# Mutating a nanobody against a Neisseria isomerase

The target is 5-carboxymethyl-2-hydroxymuconate Delta-isomerase from Neisseria sp. 3986.

Target sequence: MPHLMVEISAGLAVDETKLLADLAQALYDSGEFVLGDIKSRLYRADVSLVGTGGGGQDFIAVRLLLLAGRTDAVKQALAQAVLAVLGGLPFDCKPQYSVEVVELSPLYRKA

Starting nanobody, numbered sequentially along the chain: QVQLVESGGGLVQAGGSLRLSCAASGFTFSRLFMYWYRQAPGKEREWVAAINRDGSLREYADSVKGRFTISRDNAKNTVYLQMNSLKPEDTAVYYCYVLPGGSYWGQGTQVTVSA

All structures and binding effects described here are computed, not measured.

## CDR1 and the base of CDR3

The first variant changes binder Tyr35 to Phe. The tyrosine rests against target Ala77 and hydrogen-bonds to its backbone. This variant ranks higher and becomes the parent sequence. Phe35 keeps the packing without the hydrogen bond, and binder Arg31 loses one to target Tyr28. The ring appears to be enough for covering an alanine, though the contacts don't explain the gain.

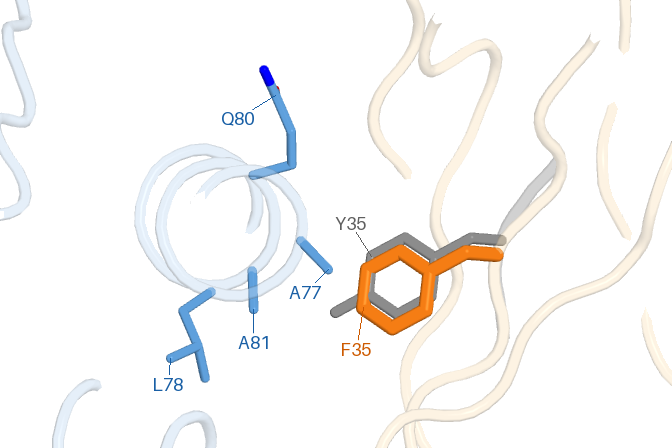
Tyr35 to Phe near target Ala77 and Ala81, with the old side chain gray, the new one orange and target residues blue. These views use one predicted model apiece and draw its polar contacts as dashes; the discussion ignores those that don't recur across predictions.

Next, binder Phe33 to Ile is paired with Tyr97 to Leu. Phe33 covers target Ala26, Asp29, Ala81 and Ala84, with a backbone hydrogen bond to Asp29, while Tyr97 lies against target Ala73. The pair comes out behind in the prediction and is dropped. Ile33 loses Ala81 and Ala84, Leu97 only grazes target Ala77, and CDR3 contacts shift. Shorter reach at position 33 is a plausible cause, but neither mutation is isolated.

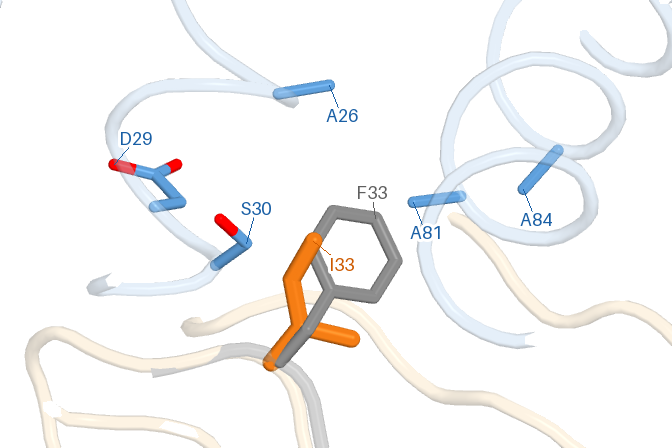
Phe33 to Ile beside target Ala26, Asp29, Ala81 and Ala84.

Binder Tyr97 to Met replaces that same ring on target Ala73, this time alone. The variant is expected to be a stronger binder, so Met97 is carried forward. It only brushes target Ala73 and Ala77, but binder Arg31 regains its hydrogen bond to target Tyr28, and binder Leu99 reaches target Ser30. The flexible methionine may help indirectly by letting the loops settle.

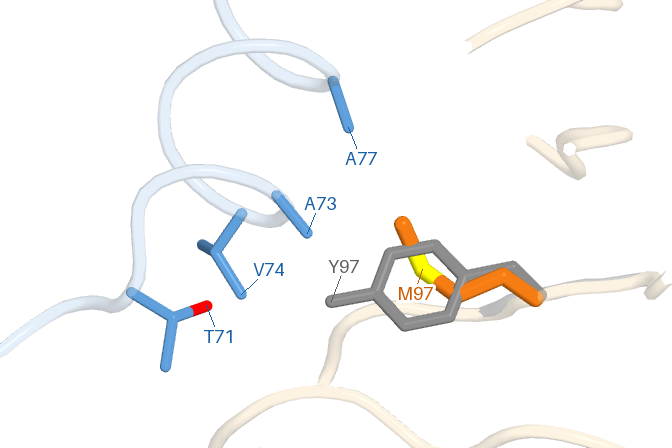
Tyr97 to Met near target Ala73, Val74 and Ala77.

## Around target Asp29

Binder Leu32 to Lys comes together with Arg53 to Lys. Leu32 lightly touches target Asp29, Ser30 and Gly31, and Arg53, in CDR2, forms a salt bridge with Asp29. The result ranks far lower than the parent sequence. Lys53 preserves the bridge and Lys32 makes little contact, while binder Arg31 loses contacts with target Tyr28 and binder Phe33 stops packing against Asp29. Either lysine could be unsettling CDR1.

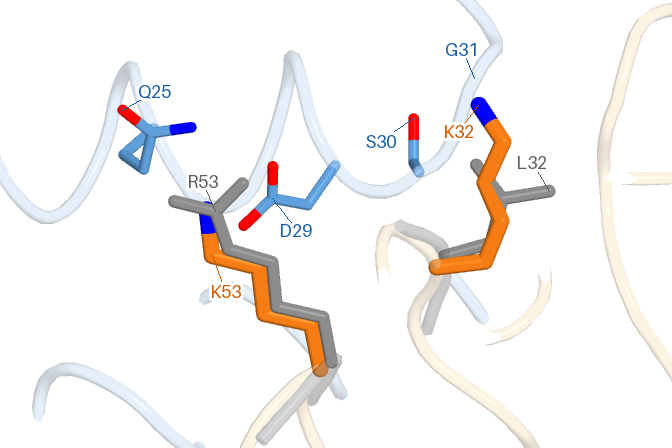
Leu32 to Lys and Arg53 to Lys around target Asp29, Ser30 and Gly31.

Binder Leu32 to Asn alters only the residue skimming those three target positions. A much weaker binder is expected. Asn32 makes the same faint contacts, so they offer no explanation. Perhaps a large, mostly nonpolar side chain is needed here to support the shape of CDR1.

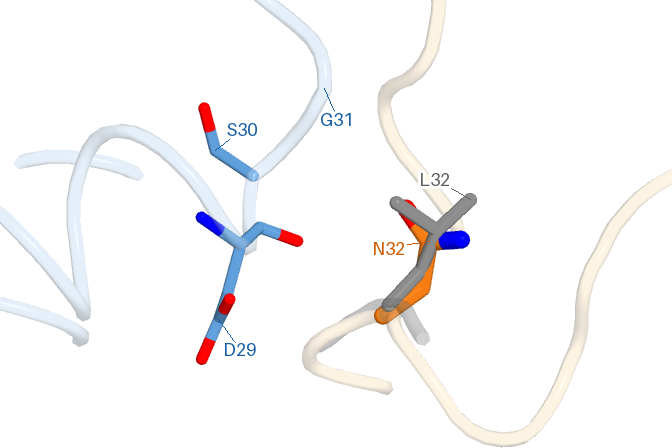
Leu32 to Asn beside target Asp29, Ser30 and Gly31.

## CDR3 near target Glu32 and Val74

Binder Leu99 to Lys changes a side chain nestled among target Ser30, Glu32, Val74, Ala77 and Leu78. It comes out far behind in the prediction, and the nanobody can no longer be placed reliably. Although the acidic Glu32 is close, burying a charge in this largely nonpolar spot probably costs too much.

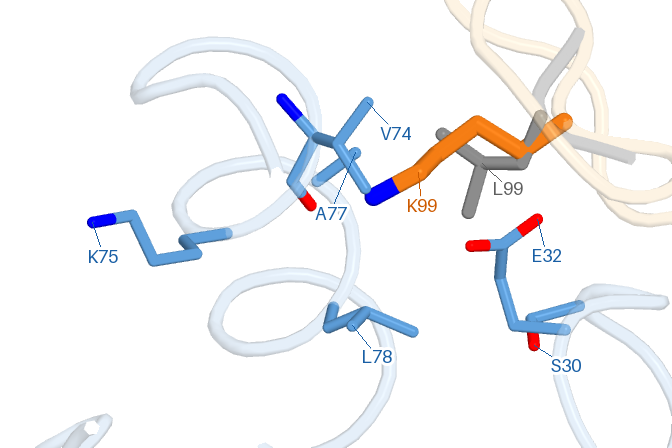
Leu99 to Lys, overlaid on the parent's pose, among target Glu32, Val74 and Leu78.

Binder Leu99 to Tyr offers the same target residues an aromatic ring. This also ranks far lower, with no dependable binding geometry. The space is probably too tight for a long, rigid side chain.

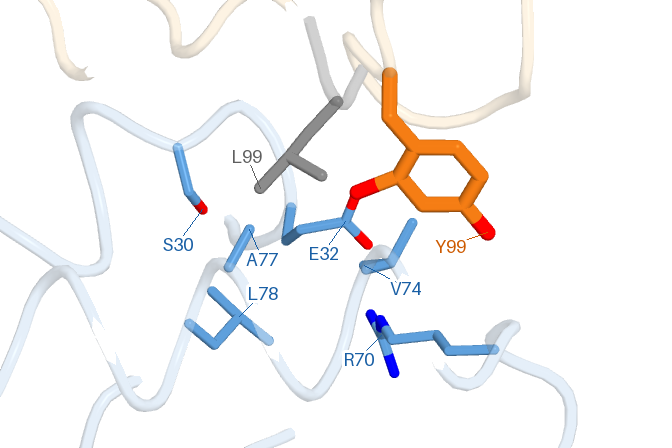
Leu99 to Tyr with target Ser30, Glu32, Val74 and Leu78.

Farther along CDR3, binder Gly102 to Ile replaces a residue that just reaches target Glu32 and Val74. The variant is expected to be a weaker binder. Ile102 finds no consistent contact with the target, and its branched side chain may restrict a turn that glycine makes easily.

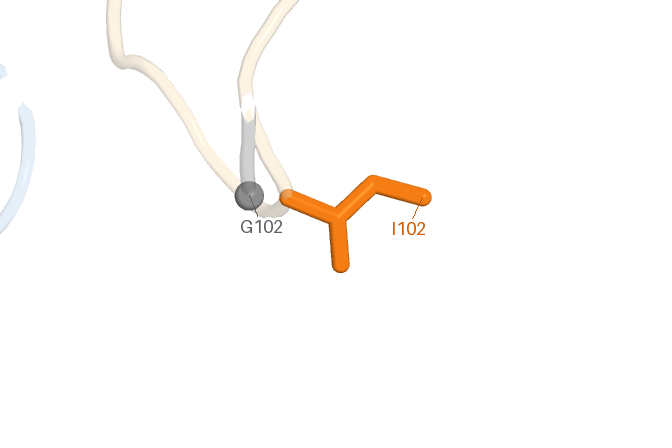
Gly102 to Ile, with no target residue near enough to draw.

Binder Leu99 to Ile moves the branch point of the side chain lying between target Ser30 and Leu78. It ranks about level with the parent sequence, which keeps leucine. Ile99 holds target Ser30, Glu32 and Val74 but gives up Ala77 and Leu78, and binder Arg31 loses a hydrogen bond to target Tyr28. New backbone hydrogen bonds, from binder Gly101 to target Gly31 and binder Gly102 to target Glu32, may compensate.

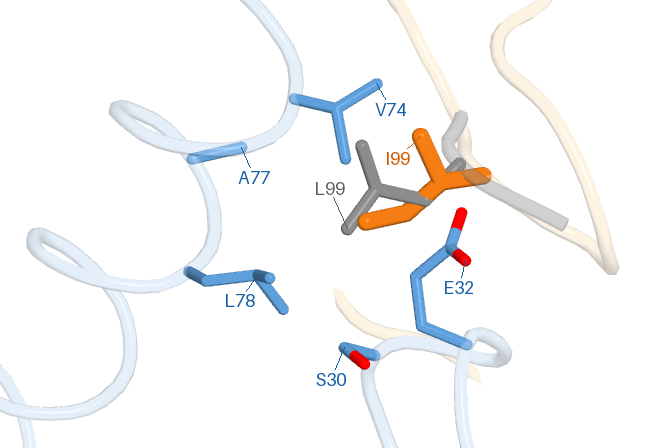
Leu99 to Ile among target Ser30, Glu32, Val74 and Leu78.

## Binder loops across the target helices

Binder Phe33 to Lys replaces the ring that now spans target Ala26, Asp29 and Ala81. The prediction puts it far behind, without a trustworthy placement on the target. Pairing with Asp29 might look attractive, but the surrounding alanines likely make a poor home for a charge.

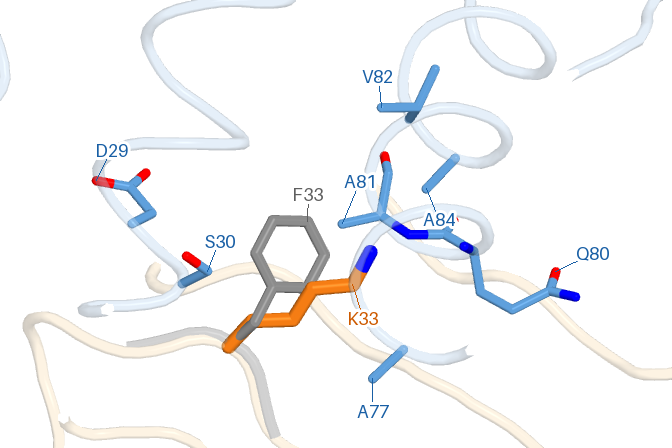
Phe33 to Lys, overlaid on the parent's pose, near target Asp29, Ala81 and Ala84.

Another variant combines binder Phe33 to Leu, on that same patch, with Leu57 to Ile, where CDR2 meets target Ala84 and Val85. It ranks far lower. Leu33 keeps the backbone bond and touches target Asp29 and Ser30, but loses Ala26 and Ala81. Ile57 loses Val85, and binder Glu59 leaves target Leu83. Thinner nonpolar coverage probably hurts, though the blame cannot be divided between the mutations.

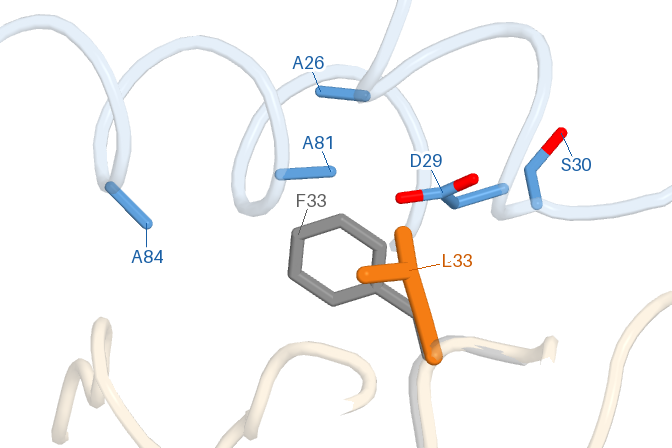
Phe33 to Leu with target Ala26, Asp29, Ser30 and Ala81.

Binder Leu32 to Gly removes the side chain bordering target Asp29, Ser30 and Gly31. This is expected to be a much weaker binder. Only a faint touch on Asp29 remains. As with asparagine, the penalty looks too large for the contacts involved, again suggesting a role in supporting the loop.

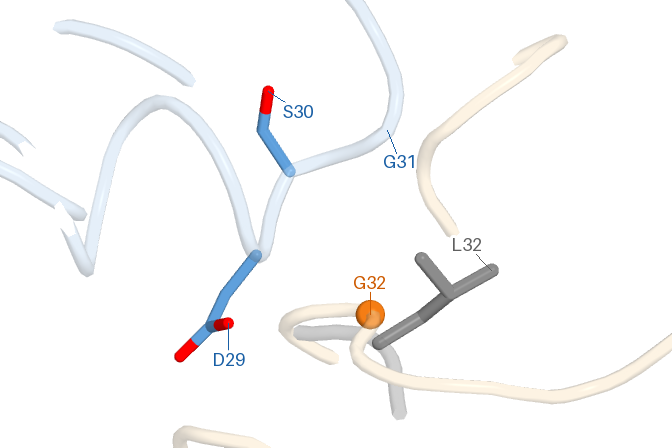
Leu32 to Gly beside target Asp29, Ser30 and Gly31.

Binder Leu99 to Thr brings a small, polar side chain to the site lined by target Val74, Ala77 and Leu78. The ranking is essentially unchanged, and leucine stays. Thr99 packs against target Glu32 and Val74 and hydrogen-bonds to the Ser30 backbone. The binder gains and loses the same hydrogen bonds elsewhere as with isoleucine, and its Leu32 settles against target Asp29. Polar contacts seem to offset the reduced packing.

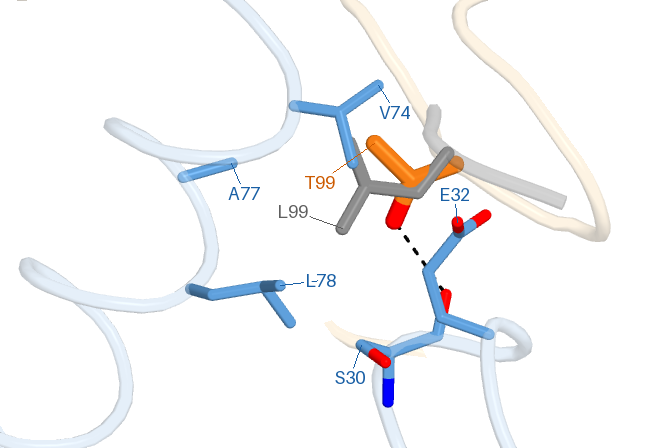
Leu99 to Thr near target Ser30, Glu32 and Val74.

Binder Leu99 to Asp puts a carboxylate where leucine meets target Glu32 and Val74. It comes out far behind in the prediction, and no convincing complex emerges. Since the similarly sized threonine is tolerated, charge is the likely problem, through burial and repulsion from Glu32.

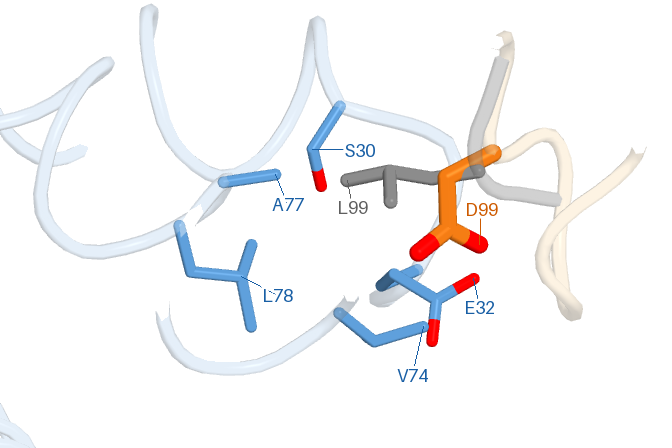
Leu99 to Asp, overlaid on the parent's pose, near target Glu32, Val74 and Leu78.

Binder Leu32 to Tyr is combined with Phe33 to Trp. The leucine skims target Asp29 through Gly31, while the phenylalanine covers target Ala26, Asp29 and Ala81. This variant comes out ahead in the prediction, and both mutations join the parent sequence. Tyr32 packs against target Ser30 and Gly31. Trp33 retains the old contacts, extends to target Ala84 and hydrogen-bonds to the Ala26 backbone. Binder Gly102 also gains a bond to target Glu32, while binder Glu59 leaves target Leu83. Larger aromatics plausibly fill this surface better, but neither can be credited alone.

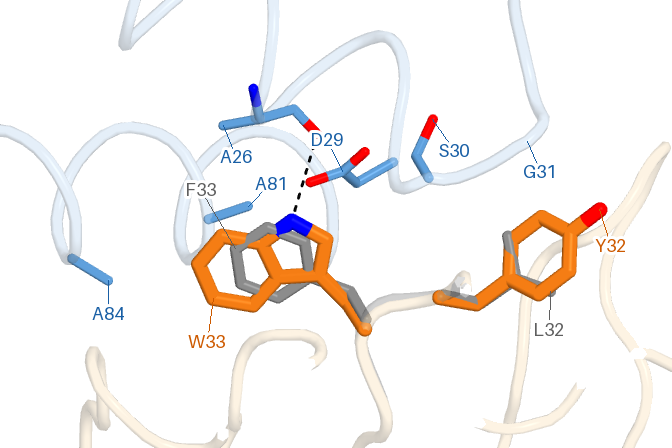
Leu32 to Tyr and Phe33 to Trp with target Ala26, Asp29, Ser30, Gly31, Ala81 and Ala84.

Binder Met97 to Pro changes a residue in light contact with target Ala73 and Ala77. The variant ranks far lower, and its placement is uncertain. Proline lacks a backbone NH and constrains the chain, so it may distort the strand leading into CDR3.

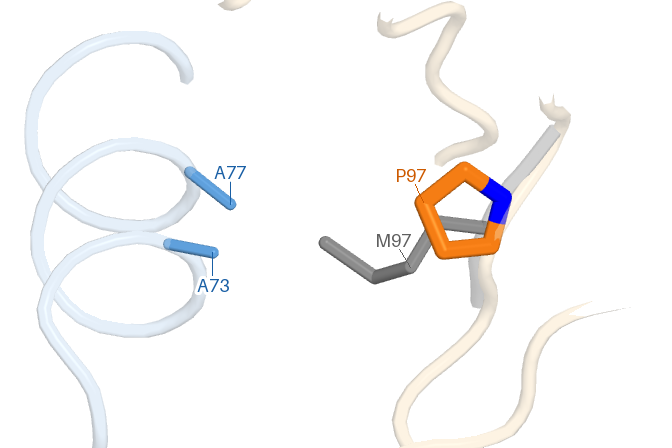
Met97 to Pro, overlaid on the parent's pose, beside target Ala73 and Ala77.

## The whole interface

The best design carries Leu32 to Tyr, Phe33 to Trp, Tyr35 to Phe and Tyr97 to Met. It is expected to be a much stronger binder than the starting nanobody, and its interface is predicted with confidence.

Final sequence: QVQLVESGGGLVQAGGSLRLSCAASGFTFSRYWMFWYRQAPGKEREWVAAINRDGSLREYADSVKGRFTISRDNAKNTVYLQMNSLKPEDTAVYYCMVLPGGSYWGQGTQVTVSA

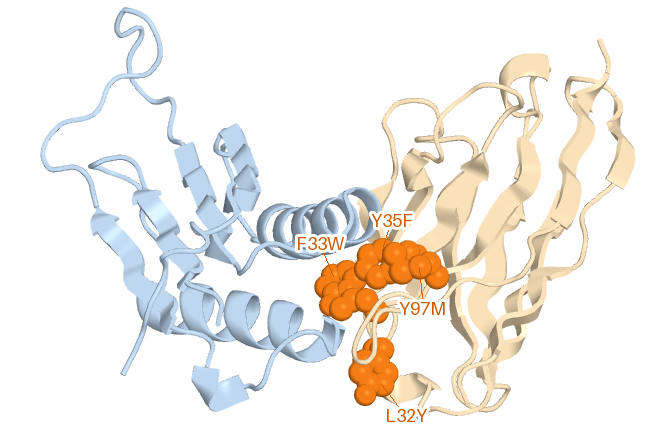
The final complex, with the target pale blue, the binder pale orange and the mutated side chains as orange spheres.

The predictions favor aromatic side chains in CDR1 for this alanine-rich surface: Trp33 spanning target Ala26 and Ala81, Tyr32 beside target Ser30 and Gly31, and Phe35 over target Ala77. In CDR3, they favor methionine at 97, glycine at 102 and an uncharged, modestly sized residue at 99, where Leu, Ile and Thr rank alike.

Around that center, binder Arg31 and Arg53 form salt bridges with target Asp29, and binder Leu57 covers target Ala84 and Val85. The framework contributes too, with Tyr37 and Trp105 on target Ala73 and Trp47 on target Gln76 and Gln80, although no variant tests those three.

The predictions disfavor lysine at binder position 33, either charge or tyrosine at 99, asparagine or glycine at 32, proline at 97 and isoleucine at 102. Smaller aliphatic residues at 33 also look unfavorable, though they appear only alongside a second mutation.